# Reshaping a nanobody against the protease Prp

The target was the ribosomal processing cysteine protease Prp: MIRAVFGRDRVTVMGHAGYAPKGQDIVCAAASALVFALIGSLRQEENLREVVIRPGYVTAAAKGPCRAELELVRCGLAQLAAQYPQCVEVEGNCR

The starting nanobody, numbered sequentially like the target, was: QVQLVESGGGLVQPGRSLRLSCAASGYTVSRGRIAWYRQAPGKQRELVASIYPNGGTEYADSVKGRFTISRDNGKNTVYLQMNSLKPEDTAVYYCNVYSPDYWGQGTQVTVSS

The predicted pose of the binder on its target:
């Protein structure tokens, strides 16, 4: 299962979806794309304070305001969780 | 609460077959990754086979072509068909749910003359 935990200025995404074998897991691919988009957006705006990427674990934290970006990503992950409830879980909020 | 109950282990001669069952409760076997692991005395637990929600399967090299993982969604049960058994297959076999991480108590398989 992917577990995504949201805070006011950060998100941590950990685990694997376990939807399909490695290289065929569209749920992992979709979740990764959302997180990469957040990191890219924060970096482009010079708003990226911290990023940690390792197997099965990603954290991204902003320097300043990023509620719109985090809410977009949270919405996308929540839609994945609704469709694949044993593959994705979302906790917390961006307030 | 997730519960996994393995059954079907036993003592068999080399070249024979066994079918292991993993009955799940509190977890829908079609919605997550279910795997069989085994542990021989003095060895680390190793992955044997996995089945995924999309129906994809994976096998350890040592069992490819001999073992088949399958799923019966109506019975909420995962199976391991073990053909052409070898003494090296002797182990305790465990059913595992990837997330949340749950394990059954295991079933003993002994392959001996």
């Amino acid at each position: 299962m992917i577990r995504a935990v949201f805070g006011r200025d950060r998100v941590t995404v950990m685990g694997h979806a376990g939807y399909a074998p490695k290289g065929q897991d569209i749920v992992c691919a979709a979740a990764s794309a959302l997180v990469f988009a957040l990191i890219g957006s924060l970096r482009q705006e010079e708003n990226l304070r911290e990023v940690v990427i390792r197997p099965g674990y990603v954290t991204a934290a902003a320097k300043g305001p990023c509620r719109a970006e985090l809410e977009l990503v949270r919405c996308g992950l929540a839609q994945l969780a609704a469709q694949y409830p044993q593959c994705v879980e979302v906790e917390g909020n961006c307030r | 609460q997730v519960q996994l109950v393995e059954s079907g282990g036993g003592l068999v001669q080399p070249g024979r077959s066994l079918r292991l069952s993993c009955a799940a409760s509190g977890y829908t076997v079609s919605r997550g990754r279910i795997a069989w692991y085994r542990q021989a005395p003095g060895k680390q637990r190793e992955l044997v086979a996995s089945i995924y929600p999309n129906g994809g399967t994976e096998y350890a090299d040592s069992v490819k072509g001999r073992f088949t993982i399958s799923r019966d969604n109506g019975k909420n049960t995962v199976y391991l068909q073990m053909n052409s058994l070898k003494p090296e297959d002797t182990a305790v076999y465990y059913c595992n749910v990837y997330s949340p991480d749950y394990w059954g108590q295991g079933t003993q398989v002994t392959v001996s003359s």

All structures and binding effects described here were computed, and none was measured.

## The CDR2 and CDR1 contacts

The first mutant carried P53H, replacing a CDR2 proline that rested against the target's G18 and Y19. It was a poorer predicted binder than the starting design, which remained the incumbent. The model could not place it reliably, perhaps because a polar imidazole suited this spot badly.

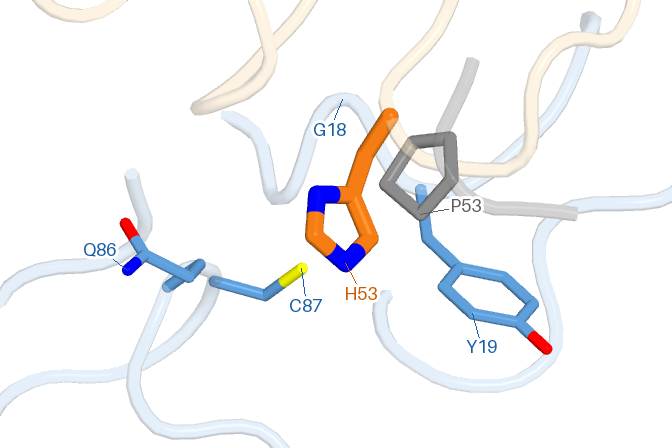
P53H beside target G18, Y19, Q86 and C87, with the old side chain gray, the new one orange and target residues blue. These views use one predicted model apiece and draw its polar contacts as dashes; the text follows the consensus of the predictions, so the two can differ.

T28N and Y52E came together. In CDR1, T28 grazed the target's Q86, while Y52 in CDR2 lay along target residues G18, Y19, A20 and P21. The pair came out behind in the prediction, with no dependable pose, and was dropped. Trading a broad ring for a charged carboxylate may have spoiled the packing, though neither replacement could be blamed individually.

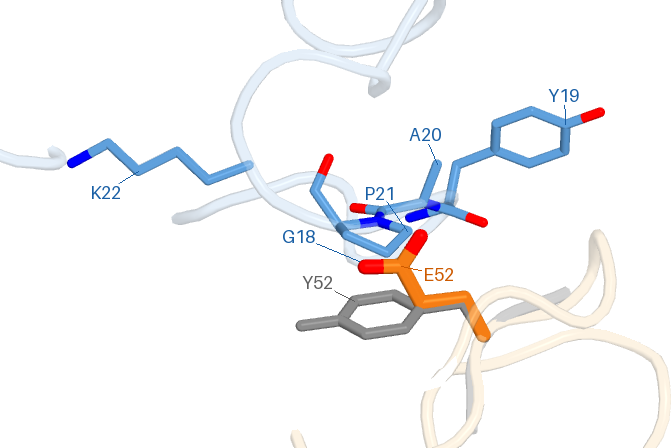
Y52E laid onto the earlier pose, near target G18 through K22.

T28D changed that same lightly touching threonine on its own. Computed binding went up, and this mutant became the incumbent. Binder residues D28 and R31 now made backbone hydrogen bonds to the target's Q86, while Y27 lost its hydrogen bond there. The aspartate may have helped by settling CDR1 into a shape that presented its backbone to the glutamine.

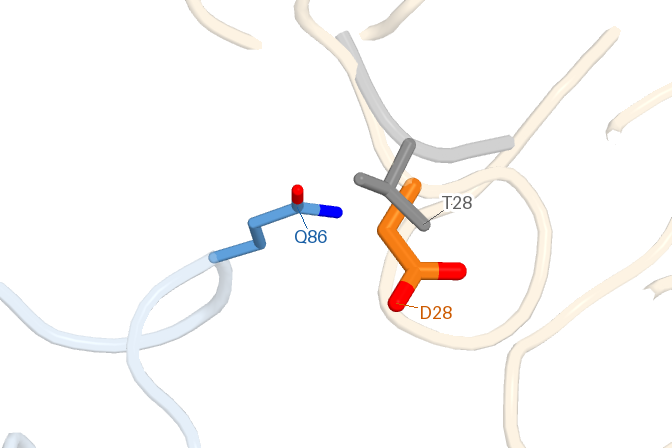
T28D next to target Q86.

Next, P53Y was combined with Y98L in CDR3. The proline now touched only the target's Y19, and Y98 leaned on the target's H16 and hydrogen-bonded to its backbone. The mutant was a better predicted binder, and both replacements were kept. Y53 formed main-chain hydrogen bonds with target G18 and Y19 and packed against Y19, Y84 and C87. L98 found no lasting contact, and the binder's R31 stopped packing against Q86. The wider reach of Y53 offered a plausible explanation, but this comparison could not divide the credit.

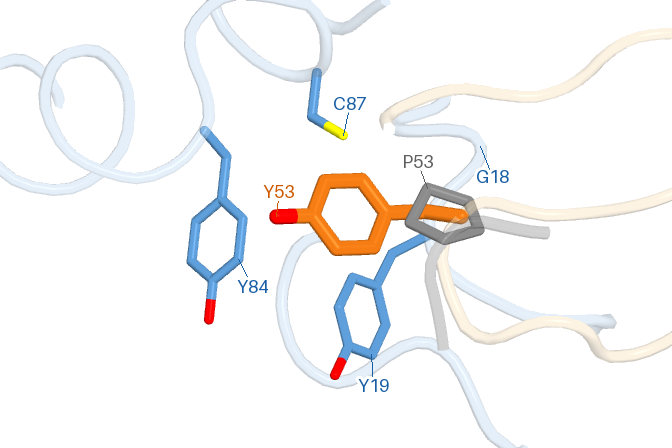
P53Y among target G18, Y19, Y84 and C87.

## Around the target's G18–P21 loop

Y53V put a small, branched side chain in place of the tyrosine that spanned target Y19, Y84 and C87. By the model, it was much less likely to bind, so the tyrosine stayed. Valine preserved the main-chain bonds and touched G18, Y19 and C87, but missed Y84. The binder's Y27, D28 and R31 also lost their hold on Q86. Backbone pairing was evidently not enough, and the large ring may have steadied both loops on the target.

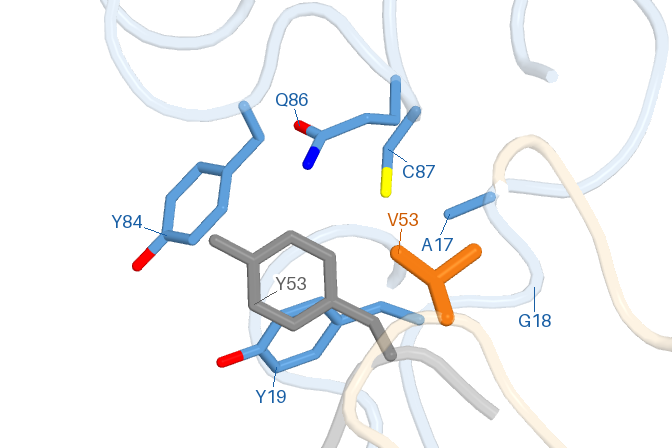
Y53V with target A17, G18, Y19, Y84, Q86 and C87.

G32P altered a CDR1 glycine that only brushed target G18 and Q86. Computed binding fell sharply, and the replacement was discarded. No convincing complex emerged. Proline restricts backbone angles and adds bulk, either of which could have disturbed a loop running so close to the target.

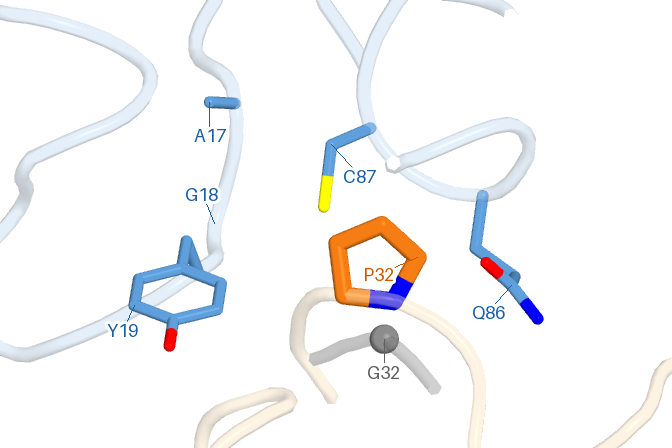
G32P near target A17, G18, Y19, Q86 and C87.

With Y53G, the side chain that had reached target Y19, Y84 and C87 was removed altogether. This mutant finished far behind the incumbent in the prediction and had no reliable pose. Glycine can still make backbone hydrogen bonds, so the likely causes were lost packing and a floppier loop.

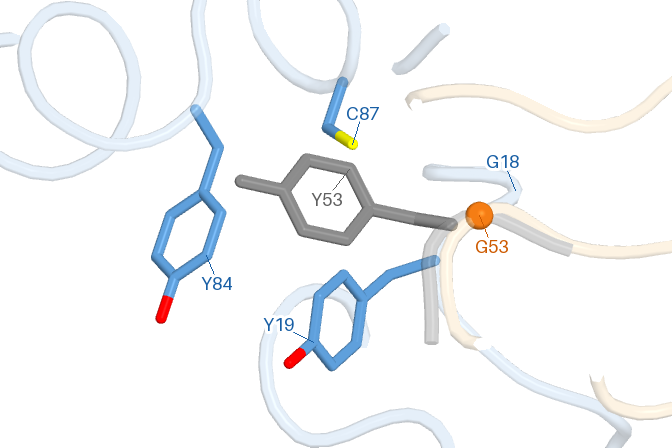
Y53G facing target G18, Y19, Y84 and C87.

R31F replaced the CDR1 arginine whose backbone bonded to the target's Q86. The change was expected to hurt badly and was not kept. Its binding mode was left uncertain. A backbone contact alone did not explain this sensitivity, but a rigid, hydrophobic ring may have been ill suited to a polar edge that accommodated flexible arginine.

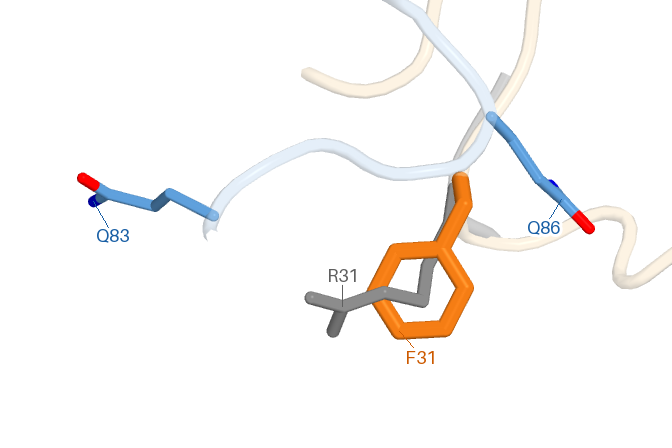
R31F laid onto the earlier pose, near target Q83 and Q86.

In CDR2, N54G removed a side chain from a residue that packed against target Y19 and A20 and paired with the Y19 backbone. The result was a much poorer predicted binder, and asparagine was retained. The model settled on no clear pose, possibly because glycine both gave up the packing and loosened the turn.

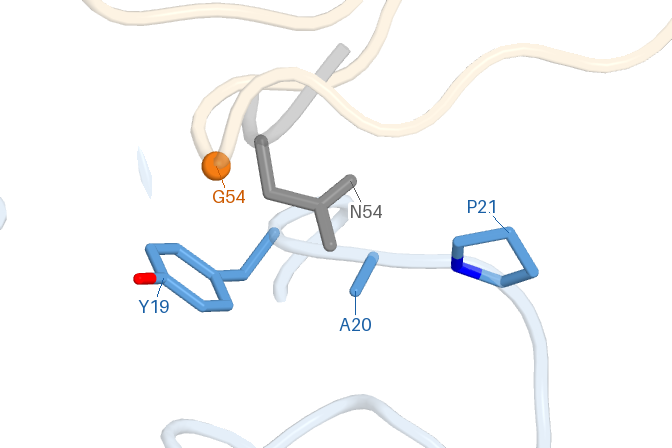
N54G beside target Y19, A20 and P21.

Y52P exchanged the ring lying along target G18 to P21 for proline. Computed binding dropped steeply, leaving the incumbent in place. The mutant could not be positioned with confidence. Proline offered much less surface and may also have distorted the approach to binder residues 53 and 54.

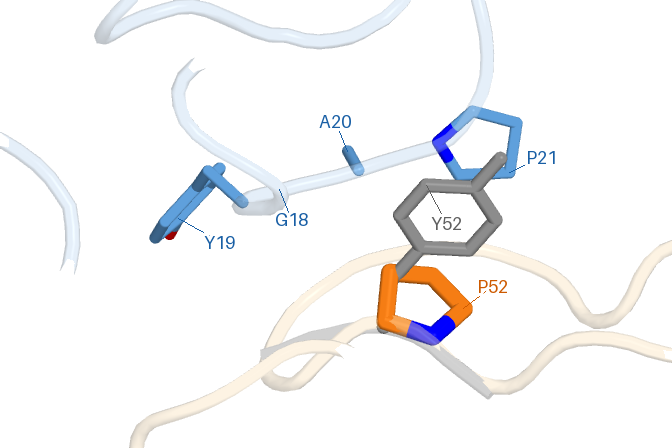
Y52P laid onto the earlier pose, along target G18 through P21.

Y52F took only the hydroxyl from that same ring. The prediction was essentially unchanged, and the incumbent kept its tyrosine. F52 covered the same stretch of the target, which suggested that the aromatic surface did the work and the hydroxyl was dispensable.

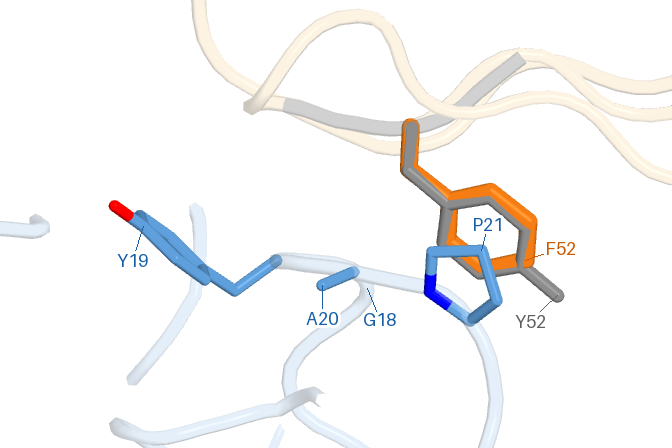
Y52F along target G18, Y19, A20 and P21.

## CDR3 and the adjoining loops

I34T changed a residue at the end of CDR1 that had no persistent contact with the target. The mutant was more likely to bind, by the model, and took over as the incumbent. T34 made no persistent contact either, so the contacts did not explain the gain. An indirect effect on how the loops sat was one possibility.

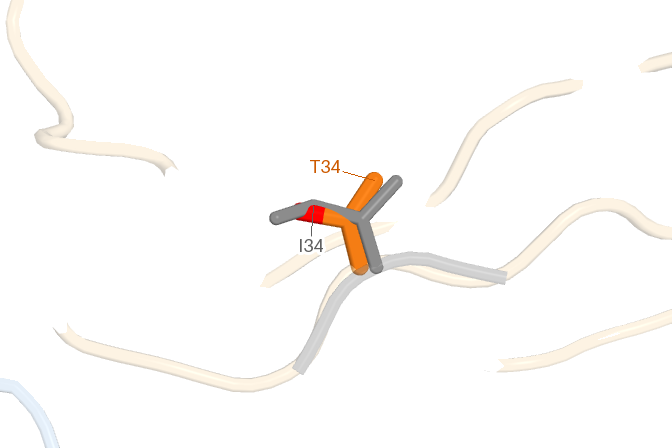
I34T, with no target residue close enough to be drawn.

L98Y restored the original CDR3 tyrosine in place of a leucine that, in this incumbent, rested on the target's M1. Computed binding went down, so leucine stayed. Y98 packed against target H16 and G18, and the binder's S99 gained a hydrogen bond to the M1 backbone. These contacts did not add up to a better design. The smaller leucine may simply have let the other loops seat more comfortably.

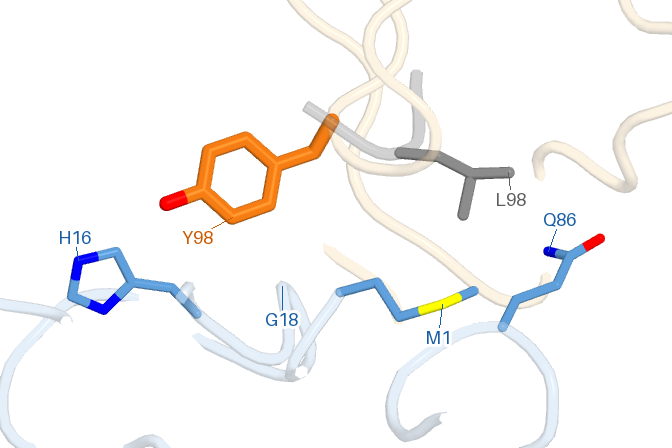
L98Y among target M1, H16, G18 and Q86.

Another mutant paired Y27S with S99V. Y27 had lain against the target's Q86, whereas S99 only skimmed the target's M1. It came out far behind in the prediction, without a trustworthy pose, and neither replacement was carried forward. Losing the ring against Q86 was a plausible cause, but the valine could also have contributed.

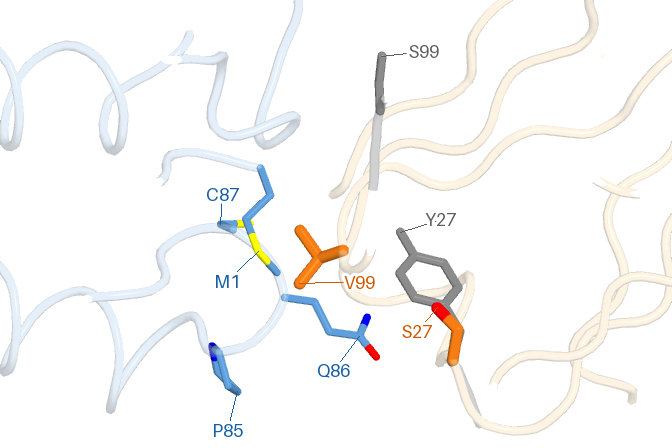
Y27S and S99V laid onto the earlier pose, near target M1, P85, Q86 and C87.

Y53P returned the starting proline to the position that bonded with target G18 and Y19 and packed against Y19, Y84 and C87. This was a far poorer predicted binder and was set aside. Only packing against Y19 survived, consistent with proline's short reach and lack of a backbone NH. Together with L98Y, this reversion indicated that both halves of the earlier double replacement mattered in the incumbent, with Y53 mattering more.

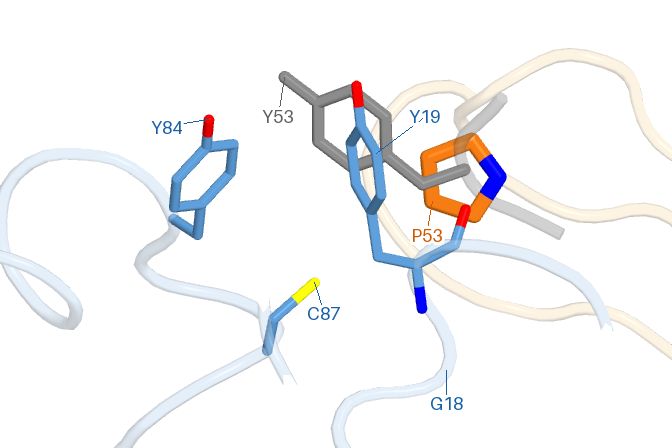
Y53P beside target G18, Y19, Y84 and C87.

Y27P replaced the CDR1 tyrosine that leaned on the target's Q86. The model made this mutant much less likely to bind, and the incumbent stood. No pose was well supported. Like serine, proline removed the aromatic ring, and it may also have bent the loop carrying D28 and R31.

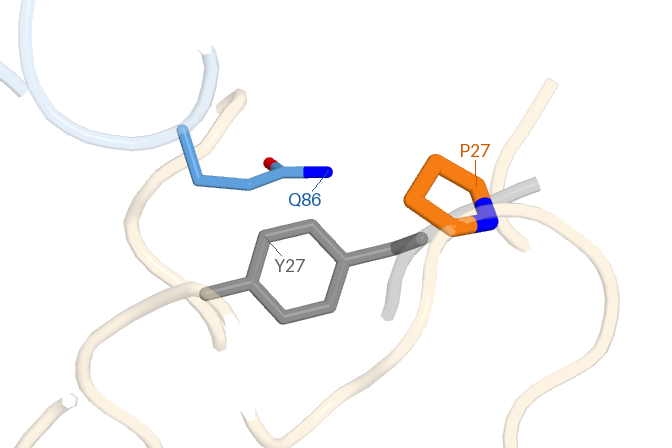
Y27P next to target Q86.

## The rim beside the target's P21

E58D shortened an acidic CDR2 side chain that rested on the target's P21. Computed binding held about level, and the replacement was not adopted. D58 only just reached P21, while the binder's R31 picked up a hydrogen bond to the backbone of target Q83. Either the P21 contact was worth little or the two changes offset each other.

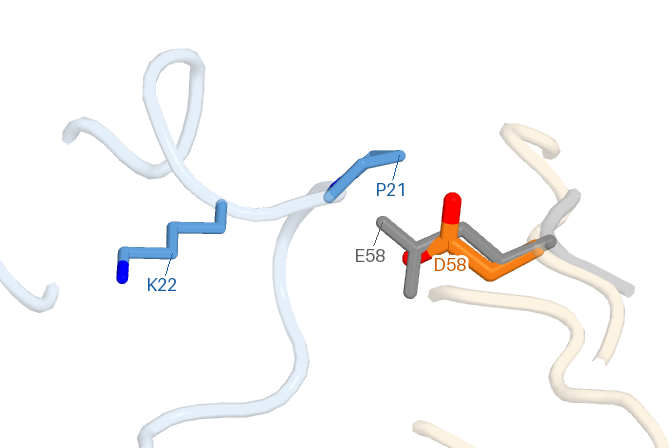
E58D near target P21 and K22.

G56K added a long, positively charged side chain to a CDR2 position that had hardly touched the target's P21. It came out roughly even in the prediction, so glycine remained. K56 packed against P21, and the bond from binder R31 to target Q83 appeared again. The lysine probably lay exposed at the rim, where extra contact bought little.

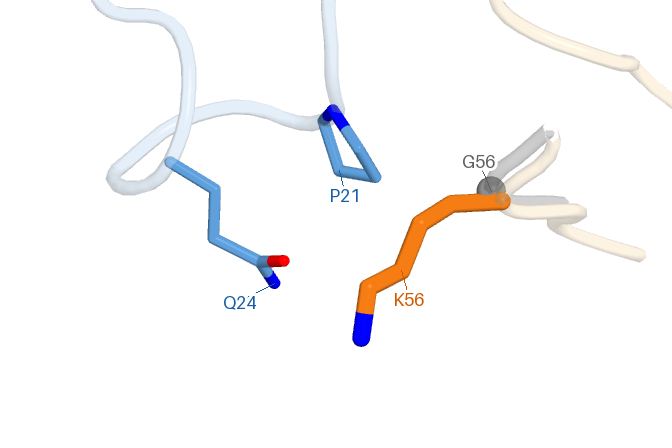
G56K near target P21 and Q24.

## What Prp wants from a binder

The best design combined T28D, I34T, P53Y and Y98L: QVQLVESGGGLVQPGRSLRLSCAASGYDVSRGRTAWYRQAPGKQRELVASIYYNGGTEYADSVKGRFTISRDNGKNTVYLQMNSLKPEDTAVYYCNVLSPDYWGQGTQVTVSS

It was a far better predicted binder than the starting nanobody, although its modelled interface was only moderately certain.

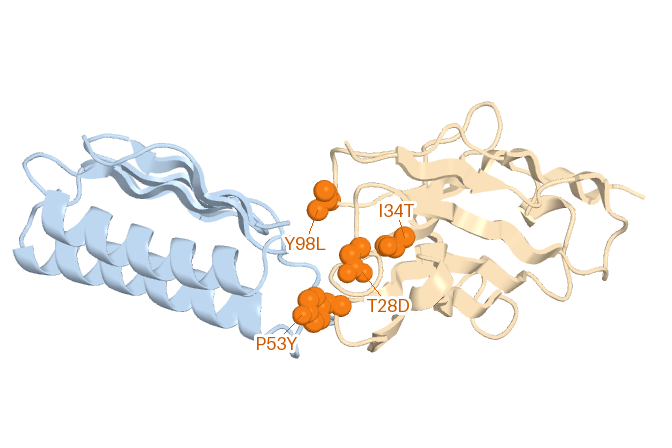
The whole final complex, with the target pale blue, the binder pale orange and side chains that differ from the start as orange spheres.

The predictions favored a CDR2 fitted closely to the target's G18–P21 loop. That meant an aromatic ring at binder position 52, either tyrosine or phenylalanine, and asparagine at 54. At 53 it meant tyrosine, which combined backbone pairing with a reach to target Y84 and C87. Valine, glycine and proline fell far short of it, and histidine trailed even the original proline.

A second anchor was the target's Q86, where the predictions favored the binder's Y27 for packing and D28 and R31 for backbone hydrogen bonds. They also preferred leucine to tyrosine at binder position 98, near the target's M1, and threonine to isoleucine at 34, away from the interface. Binder positions 56 and 58 tolerated the replacements tried without gaining from them.

The changes to avoid, by the model, were proline at binder positions 27, 32, 52 or 53, glycine at 53 or 54, and phenylalanine at 31. Added contacts alone were a poor guide, and the favored designs were those that held both the G18–P21 loop and Q86.